Target, tail tube protein: MAKGALQWDENTKRLYSVGVDRGVLYVMGDGGKYQDGVAWSGLTKVTESPEGAESNKKYADNRVYANIISTETFKGTIEAFYSPKEFDQCDGMAELTKGVMVTQQTRKKFGLCYRTLIGNDTDGTDHGSEIHLVYGATASPSSKDRETINESPEPASLSWSFDTEPVNVTGMKPTAHIVIRSTDVEKEKWTKLEEALYGKGDTGTGTEPKLPLPDEIKTLLQ

Starting minibinder: SGPMTKKEWEFVVRLGEKIAEKLKDEKYYRVILDIDEEGRVKMNVIIIGAIEPLSNRQLKRLYRKAGDDDKKIDRIAREIARRVRAKQ

Here is the predicted structure of the unmutated complex.
């Protein structure tokens, strides 16, 4: 029943994020396939913390005798005023009874799509956008990521850390994070990308929002 | 305060159901039961602008007031829903 273009809440202007928009959640179902996308209107920020290969030094007679390099991983933090019900199963919750959730349950993996502006530290190029795709994410408990609210009245804000599991990309190293810049893609293909990610048509009668795998993104943008 | 007894747990579950029913038309809500290693329960009732969680001790106190009386449980649920809405 998730056919059609996604809609985002219009009456939450104070809740409308500075930073990211057009969030879409794709819960991973059985068999490792993503389910149809669900709009995440409350999404306010995604902090990306890709960790590159790191050297871990071991000291001995001549100061260093081992250099251990770890594989780069993509990690991050999701911040939101609220989350869709579908995210509960990614957040370690299950419905106990009508409308009542319990914690400490198995967490489903998910994919995430969000849009950012193409920014700069100087003037001149902040009118494009980027679509970010995150694959194979697993969230950590939200109560663990309490943000420090300084001196102002605190808004209710939810936060999750996430790790990812990279996906194979033909001819490249596996990755969990793809960034697509609107200014690098022909308009017709950009439109096809948006229709794939966000769905097309009226709710209930259009096409479902889907999360294409990296190789499918390559095909779609060729 | 100590772990929830079976009857106290049943009360908390019913209370949670009634709160959820009274919040069903909100744009965003959750009723979340968080159970610790010792069997103590915390209930988080969230809409945009949540209240402080109800502690194990507070839930036990509410159980002593309402027991299995459905009308009393419903009254408590209405008051909690009202307070959660007032925090918006």
């Amino acid at each position: 029943m998730a056919k059609g273009a996604l809609q985002w809440d219009e009456n939450t202007k104070r809740l409308y994020s500075v930073g990211v928009d057009r969030g879409v959640l794709y819960v991973m179902g059985d068999g490792g396939k993503y389910q149809d996308g669900v709009a995440w209107s409350g999404l306010t920020k995604v902090t990306e913390s890709p960790e590159g290969a790191e050297s871990n030094k071991k000291y001995a007679d001549n100061r260093v005798y081992a250099n251990i390099i770890s594989t780069e991983t993509f990690k991050g933090t999701i911040e939101a005023f609220y989350s869709p019900k579908e995210f509960d199963q990614c957040d370690g919750m299950a419905e106990l009874t009508k409308g009542v959730m319990v914690t400490q349950q198995t967490r489903k993996k998910f994919g995430l799509c969000y849009r950012t502006l193409i920014g700069n530290d100087t003037d001149g190029t902040d009118h494009g956008s980027e679509i970010h795709l995150v694959y194979g994410a697993t969230a950590s408990p939200s109560s663990k990521d309490r943000e420090t609210i300084n001196e102002s009245p605190e808004p209710a804000s939810l936060s999750w850390s996430f790790d990812t599991e990279p996906v194979n990309v033909t001819g490249m190293k596996p990755t969990a994070h793809i960034v697509i810049r609107s200014t690098d893609v022909e308009k017709e293909k950009w439109t096809k990308l948006e229709e794939a990610l966000y769905g097309k048509g009226d709710t209930g009668t259009g096409t479902e929002p889907k999360l294409p795998l990296p190789d499918e993104i390559k095909t779609l943008l060729q | 305060s100590g772990p929830m007894t079976k009857k106290e747990w049943e009360f908390v579950v019913r209370l949670g159901e009634k709160i959820a029913e009274k919040l069903k038309d909100e744009k965003y809500y959750r009723v979340i039961l968080d159970i610790d290693e010792e069997g103590r329960v915390k209930m988080n009732v969230i809409i945009i602008g949540a209240i402080e969680p109800l502690s194990n001790r507070q839930l036990k106190r509410l159980y002593r007031k309402a027991g299995d009386d459905d009308k009393k449980i419903d009254r408590i649920a209405r008051e909690i829903a009202r307070r959660v809405r007032a925090k918006q």

All structures and outcomes here are computed rather than measured, with each effect judged by comparing the predicted interfaces of two designs.

## Round 1

G16F+E17A, in the binder's first helix, is predicted to weaken binding greatly. Gly16 lies just against target Val100, and Glu17 hydrogen-bonds to target Thr97. The variant cannot be placed reliably, so its contacts are unknown. Phenylalanine may crowd the helix, and alanine cannot make the side-chain hydrogen bond; either could be responsible.

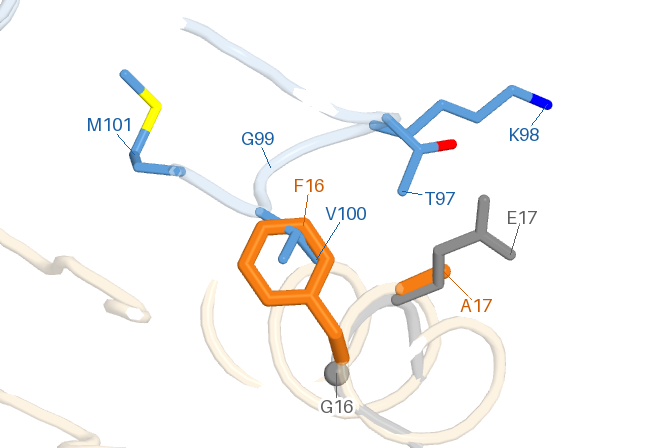
G16F+E17A laid onto the earlier pose near target Thr97 and Val100, with old side chains gray, new ones orange and target residues blue. Each close-up shows one of several predicted models, with close polar atoms joined by dashes; the text counts only contacts that most of the models share.

## Round 2

With E17Y+I35Q, predicted affinity falls sharply. Tyrosine replaces the glutamate bonded to target Thr97, while Ile35, in the binder's first strand, had bonded through its backbone to target Gln104. Glutamine could in principle keep that bond, but no dependable complex emerges to show which change does the harm.

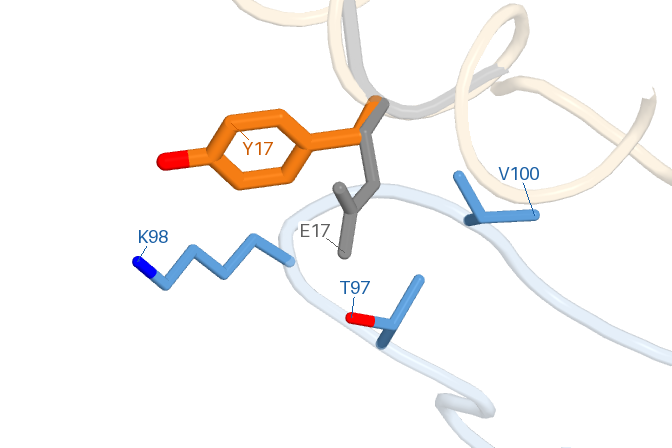
E17Y laid onto the earlier pose, near target Thr97, Lys98 and Val100.

## Round 3

I48P, in a binder loop, is strongly favored by the calculation and is carried forward. Both side chains rest against target Tyr82, so the gain seems to lie nearby. Binder Gly49 now forms a backbone hydrogen bond with target Ala156, and binder Ile46 and Ile51 reach target Leu158 and Ala156, respectively. Proline's rigid ring may hold the loop in a shape that fits, outweighing binder Arg30's lost contacts with target Ser83, Pro84 and Lys85.

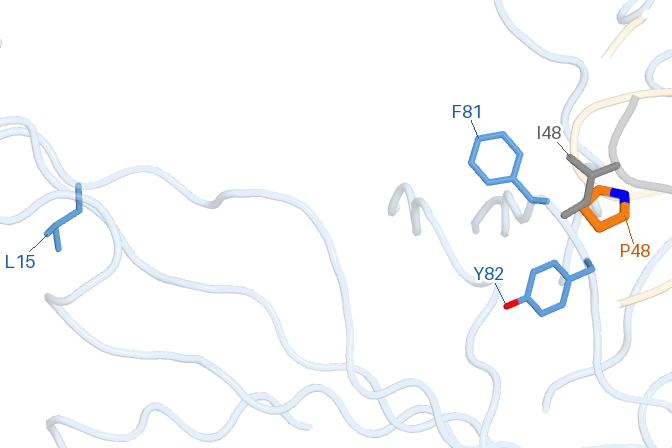
I48P beside target Leu15, Phe81 and Tyr82.

## Round 4

E52D leaves predicted affinity essentially unchanged and is not kept. At this position in the binder's third strand, neither acid makes lasting contact with the target, so shortening the side chain probably alters little.

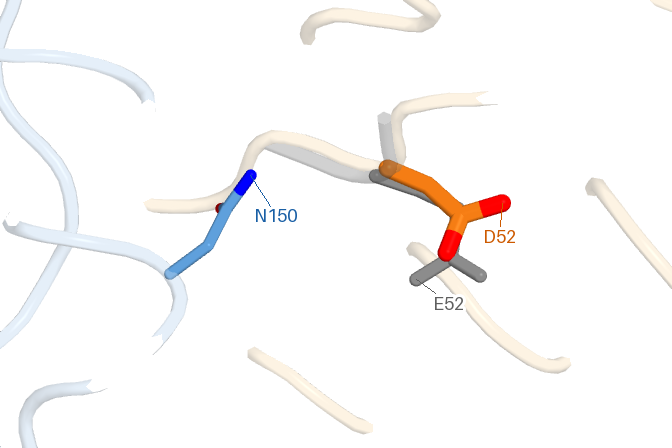
E52D near target Asn150.

## Round 5

E52L+P53V is predicted to improve binding, giving a new best design so far. In the third strand, Pro53 touched only target Asn150, whereas Val53 also meets Arg146 and Glu147; Leu52 just grazes Asn150. Binder Asn44 gains contact with target Arg146, and binder Ile51 with target Ile149. Valine generally suits a strand better than proline, which may help, though the two changes are not separated.

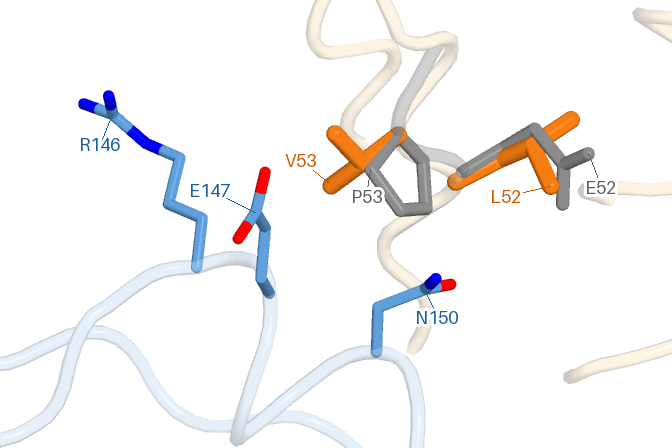
E52L+P53V beside target Arg146, Glu147 and Asn150.

## Round 6

The predicted effect of P48H+I51S is negative. His48 touches target Phe81 as well as Tyr82, but Ser51 gives up isoleucine's contacts with target Ile149 and Ala156 and only skims Asn150. The binder's second strand also loses contacts, including Lys42's salt bridge to target Glu147, although binder Arg30 regains some. Lost hydrophobic packing or a looser loop could explain the decline.

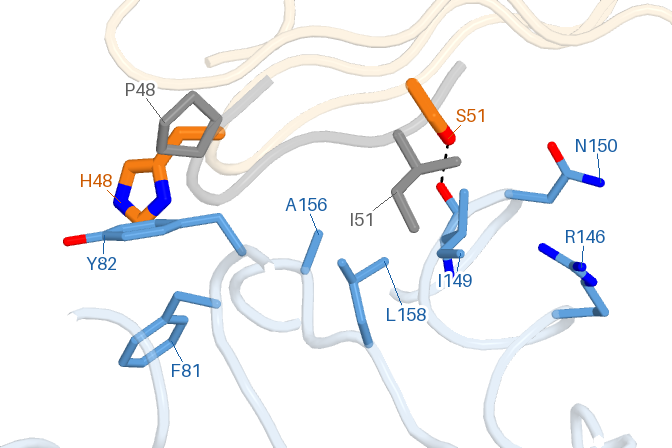
P48H+I51S with target Phe81, Tyr82, Ile149 and Ala156.

## Round 7

V31I+I32V is about neutral in the calculation and is set aside. In the first strand, Ile31 keeps the backbone pairing with target Met101, adds one with Gly99 and leans on Val100. Binder Val32 retains the contact with target Met93 and adds Met101. These extra contacts bring no evident benefit.

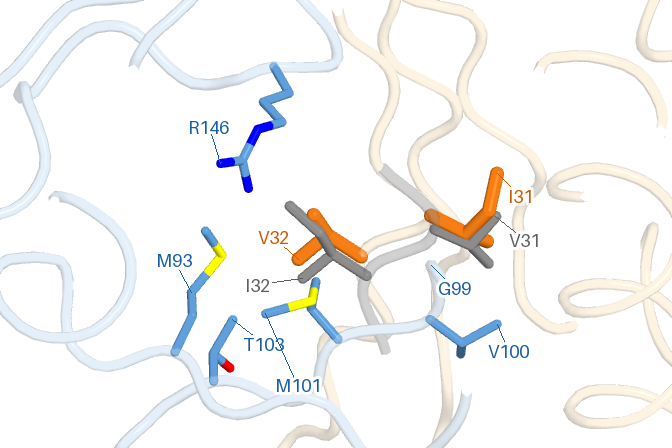
V31I+I32V beside target Met93, Gly99, Val100 and Met101.

## Round 8

Predicted affinity rises with Y28E+G49L, and both loop changes are kept. Leu49 preserves glycine's backbone bond to target Ala156 and adds a side chain against Leu15, Phe81 and Pro155. Binder Glu28 still touches target Tyr82 but no longer Ser83, while binder Arg30 recovers its hydrogen bonds to the target backbone at Ser83 and Pro84. Covering a hydrophobic patch with leucine is a plausible gain, but neither change is tested alone.

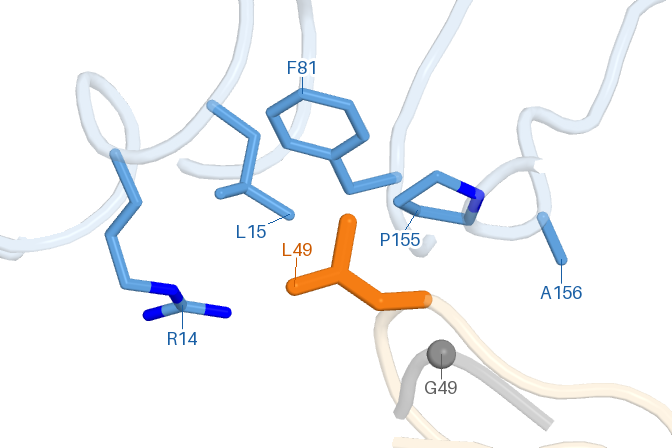
G49L among target Leu15, Phe81, Pro155 and Ala156.

## Round 9

W9F+Y63F makes little difference to predicted binding and is not adopted. In the first helix, Trp9 lies against target Leu96, which the smaller Phe9 scarcely reaches, and binder Val13 loses that contact too. Position 63, in the binder's second helix, has no persistent target contact with either ring. Close packing on Leu96 appears dispensable.

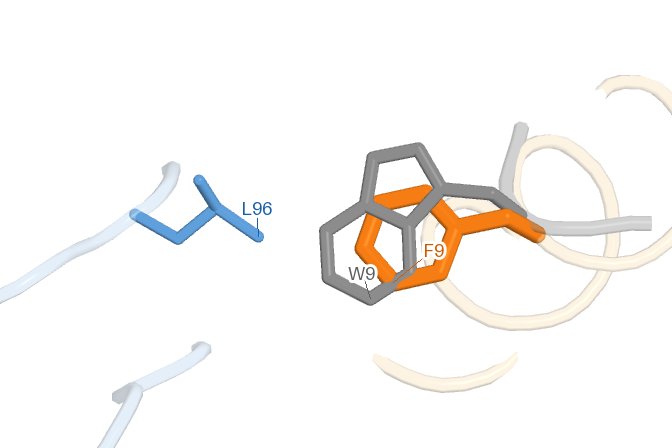
W9F next to target Leu96.

## Round 10

K42E is predicted to impair binding severely. Lys42, in the second strand, forms a salt bridge with target Glu147, while Glu42 pairs with target Arg146 instead. Binder Ile51 shifts toward target Leu158 and loses Arg146, Ile149 and Asn150. The reversed charge finds a partner, but apparently at the expense of neighboring packing.

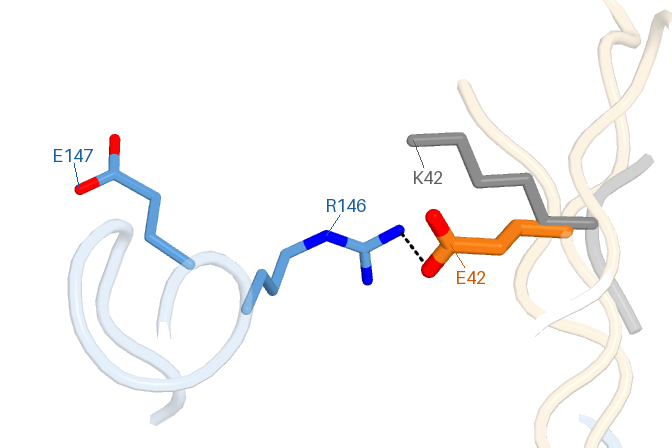
K42E with target Arg146 and Glu147.

## Round 11

K42E+I46R is disfavored by the calculation relative to the best design so far. Glu42 again trades target Glu147 for Arg146, and binder Asn44 and Ile51 both lose contact with that arginine. On the same strand, Arg46 settles against target Leu158, which Ile46 only brushed. The drop is smaller than with K42E alone, suggesting that Arg46 partly compensates.

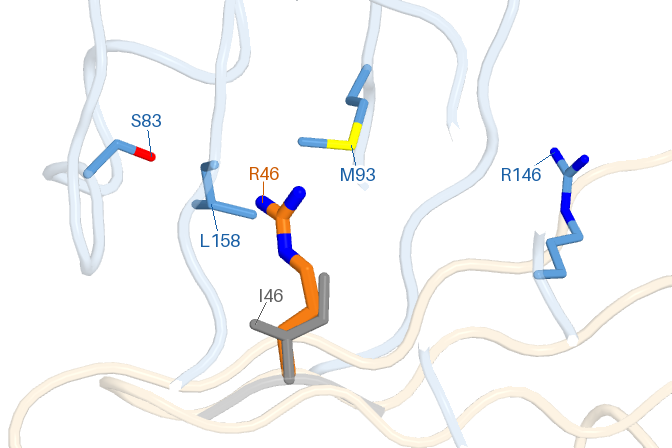
I46R near target Ser83, Met93, Arg146 and Leu158.

## Round 12

With A81V, predicted affinity falls steeply. Neither residue at this site in the binder's third helix holds contact with the target, and the only loss is between binder Ile51 and target Arg146. The contacts do not explain so large an effect; the branched valine may disturb the binder's own fold.

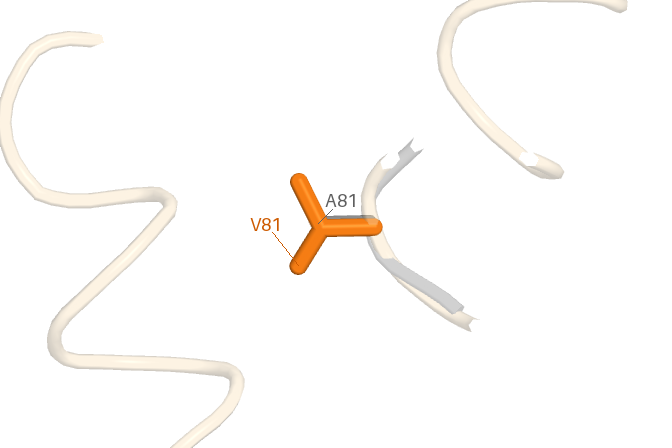
A81V, with no target residue close enough to draw.

## Round 13

The predicted effect of I51Y+V53A is strongly negative. Ile51 and Val53 together cover target Arg146, Glu147, Ile149, Asn150 and Ala156. Tyr51 holds only Ile149, adding a hydrogen bond to its backbone, and Ala53 hardly reaches the surface. Binder Lys42's salt bridge and Leu49's backbone bond also disappear. A bulky ring and a small methyl group seem a poor substitute for the two branched side chains.

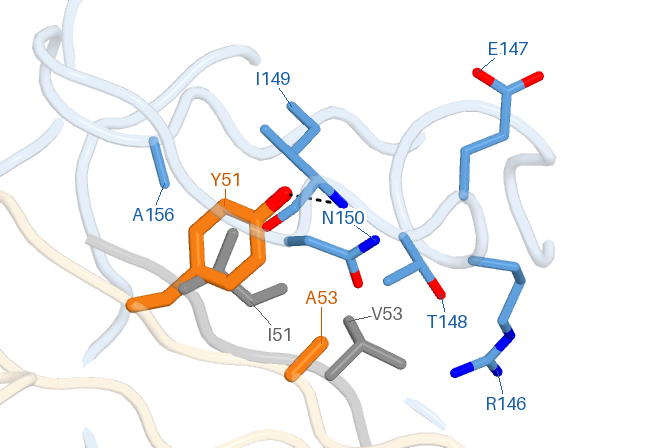
I51Y+V53A beside target Arg146, Glu147, Ile149 and Asn150.

## Round 14

P48I+L54Y is heavily disfavored by the calculation. Binder Pro48 had rested on target Tyr82, while Leu54, in the third strand, had no regular target contact. The variant's placement is uncertain. Losing the proline's restraint on the loop would agree with round 3, but Tyr54 may also contribute.

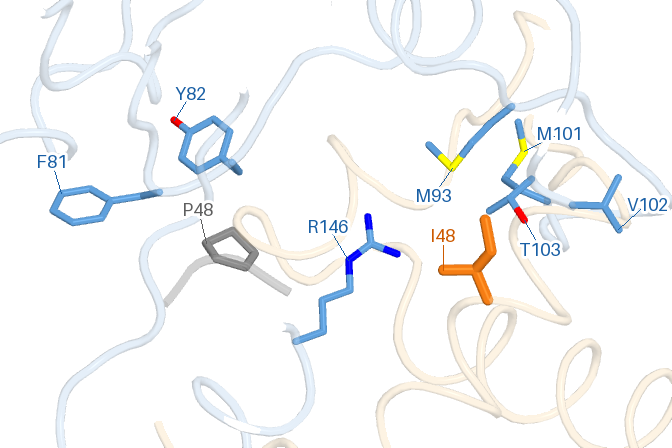
P48I laid onto the earlier pose, near target Phe81 and Tyr82.

## Round 15

G16Q+K87R is predicted to weaken binding markedly. Gly16 had sat close to target Val100, and Lys87, in the binder's third helix, had hydrogen-bonded to the backbone of target Asn150. No trustworthy arrangement is found for the variant. As in round 1, there may be too little room at position 16, but a second change again clouds the inference.

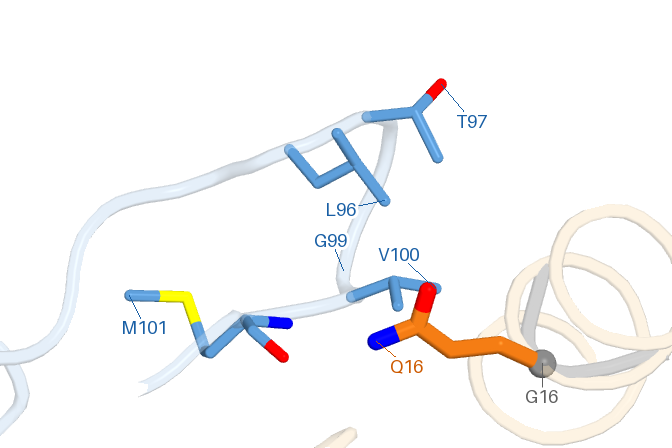
G16Q laid onto the earlier pose, near target Leu96, Thr97 and Val100.

## Round 16

E17Y alone produces a large fall in predicted affinity. Tyr17 lies against target Thr97 and Lys98 but lacks glutamate's hydrogen bond to Thr97. That polar bond seems to matter more than added surface, and its loss could also account for round 2.

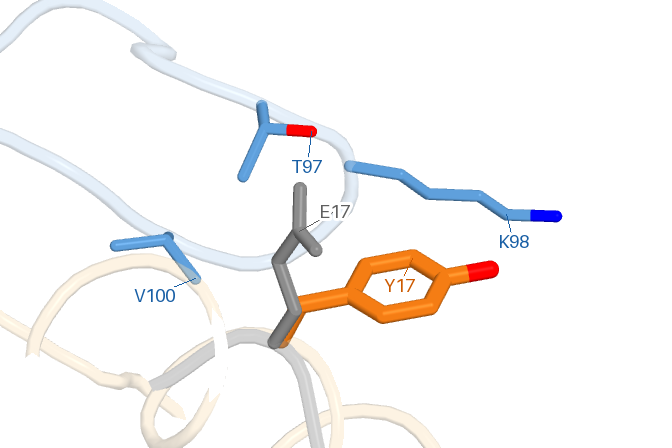
E17Y beside target Thr97, Lys98 and Val100.

## Round 17

E17I+I51L is predicted to impair binding greatly. Ile17 cannot reproduce Glu17's hydrogen bond to target Thr97, and Leu51 reshapes a side chain fitted among target Arg146, Ile149, Asn150 and Ala156. The modelled complex is too uncertain to show new contacts. The result fits the other replacements of Glu17, leaving leucine's own effect unknown.

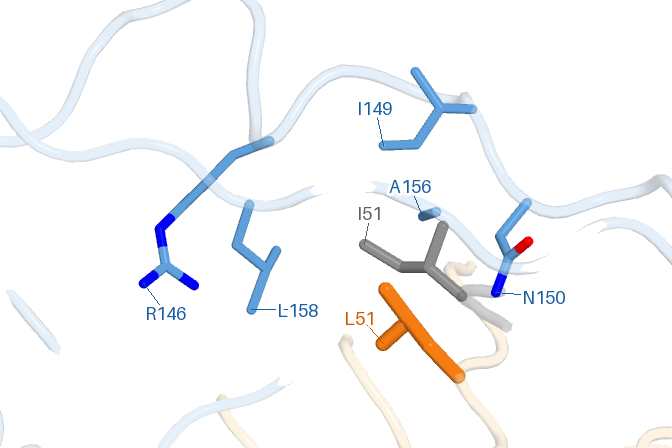
I51L laid onto the earlier pose, among target Arg146, Ile149, Asn150 and Ala156.

## Round 18

N44E leaves predicted binding about level and is not retained. Like asparagine, Glu44 in the second strand lies against target Arg146, and it adds a salt bridge there. The bridge between binder Lys42 and target Glu147 is lost, however, so the gain and loss may cancel.

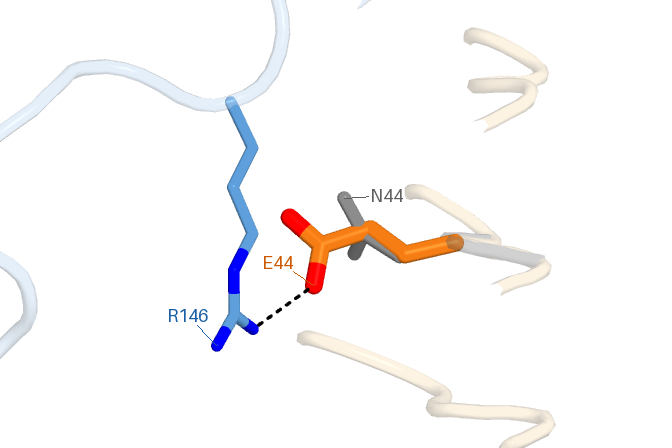
N44E next to target Arg146.

## The resulting design

The best design overall comes from round 8 and carries Y28E+I48P+G49L+E52L+P53V. Its interface is confidently modelled, and it is predicted to bind far better than the starting design.

Final sequence: SGPMTKKEWEFVVRLGEKIAEKLKDEKEYRVILDIDEEGRVKMNVIIPLAILVLSNRQLKRLYRKAGDDDKKIDRIAREIARRVRAKQ

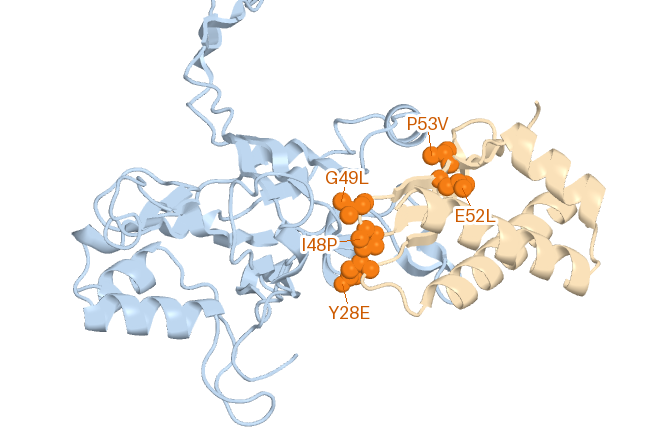
The whole final complex, with the target pale blue, the binder pale orange and side chains that differ from the start as orange spheres.

## What the predictions favor

The favored binder pairs its first strand with the target through backbone hydrogen bonds, from Val31, Leu33 and Ile35 to target Met101, Thr103 and Gln104. Alongside, binder Arg30 forms a salt bridge with target Asp88. In the first helix, the predictions favor Glu17 as a hydrogen-bond partner for target Thr97, and probably glycine at 16.

The gains center on binder positions 48 to 53. Proline at 48, over target Tyr82, is the clearest. The favored combinations also put leucine at 49 against target Leu15, Phe81 and Pro155, and branched hydrophobic side chains at 51 and 53 against the target helix from Arg146 to Asn150. A positive charge at binder position 42 complements target Glu147.

The predictions argue against reversing that charge, replacing Glu17 with tyrosine or a nonpolar residue, and putting valine at 81, even though it lies off the interface. Serine or tyrosine at 51 also looks unfavorable, though each is seen only with another change. Conservative swaps at binder positions 9, 31, 32 and 63 are tolerated, and an added contact or salt bridge does not by itself raise predicted affinity.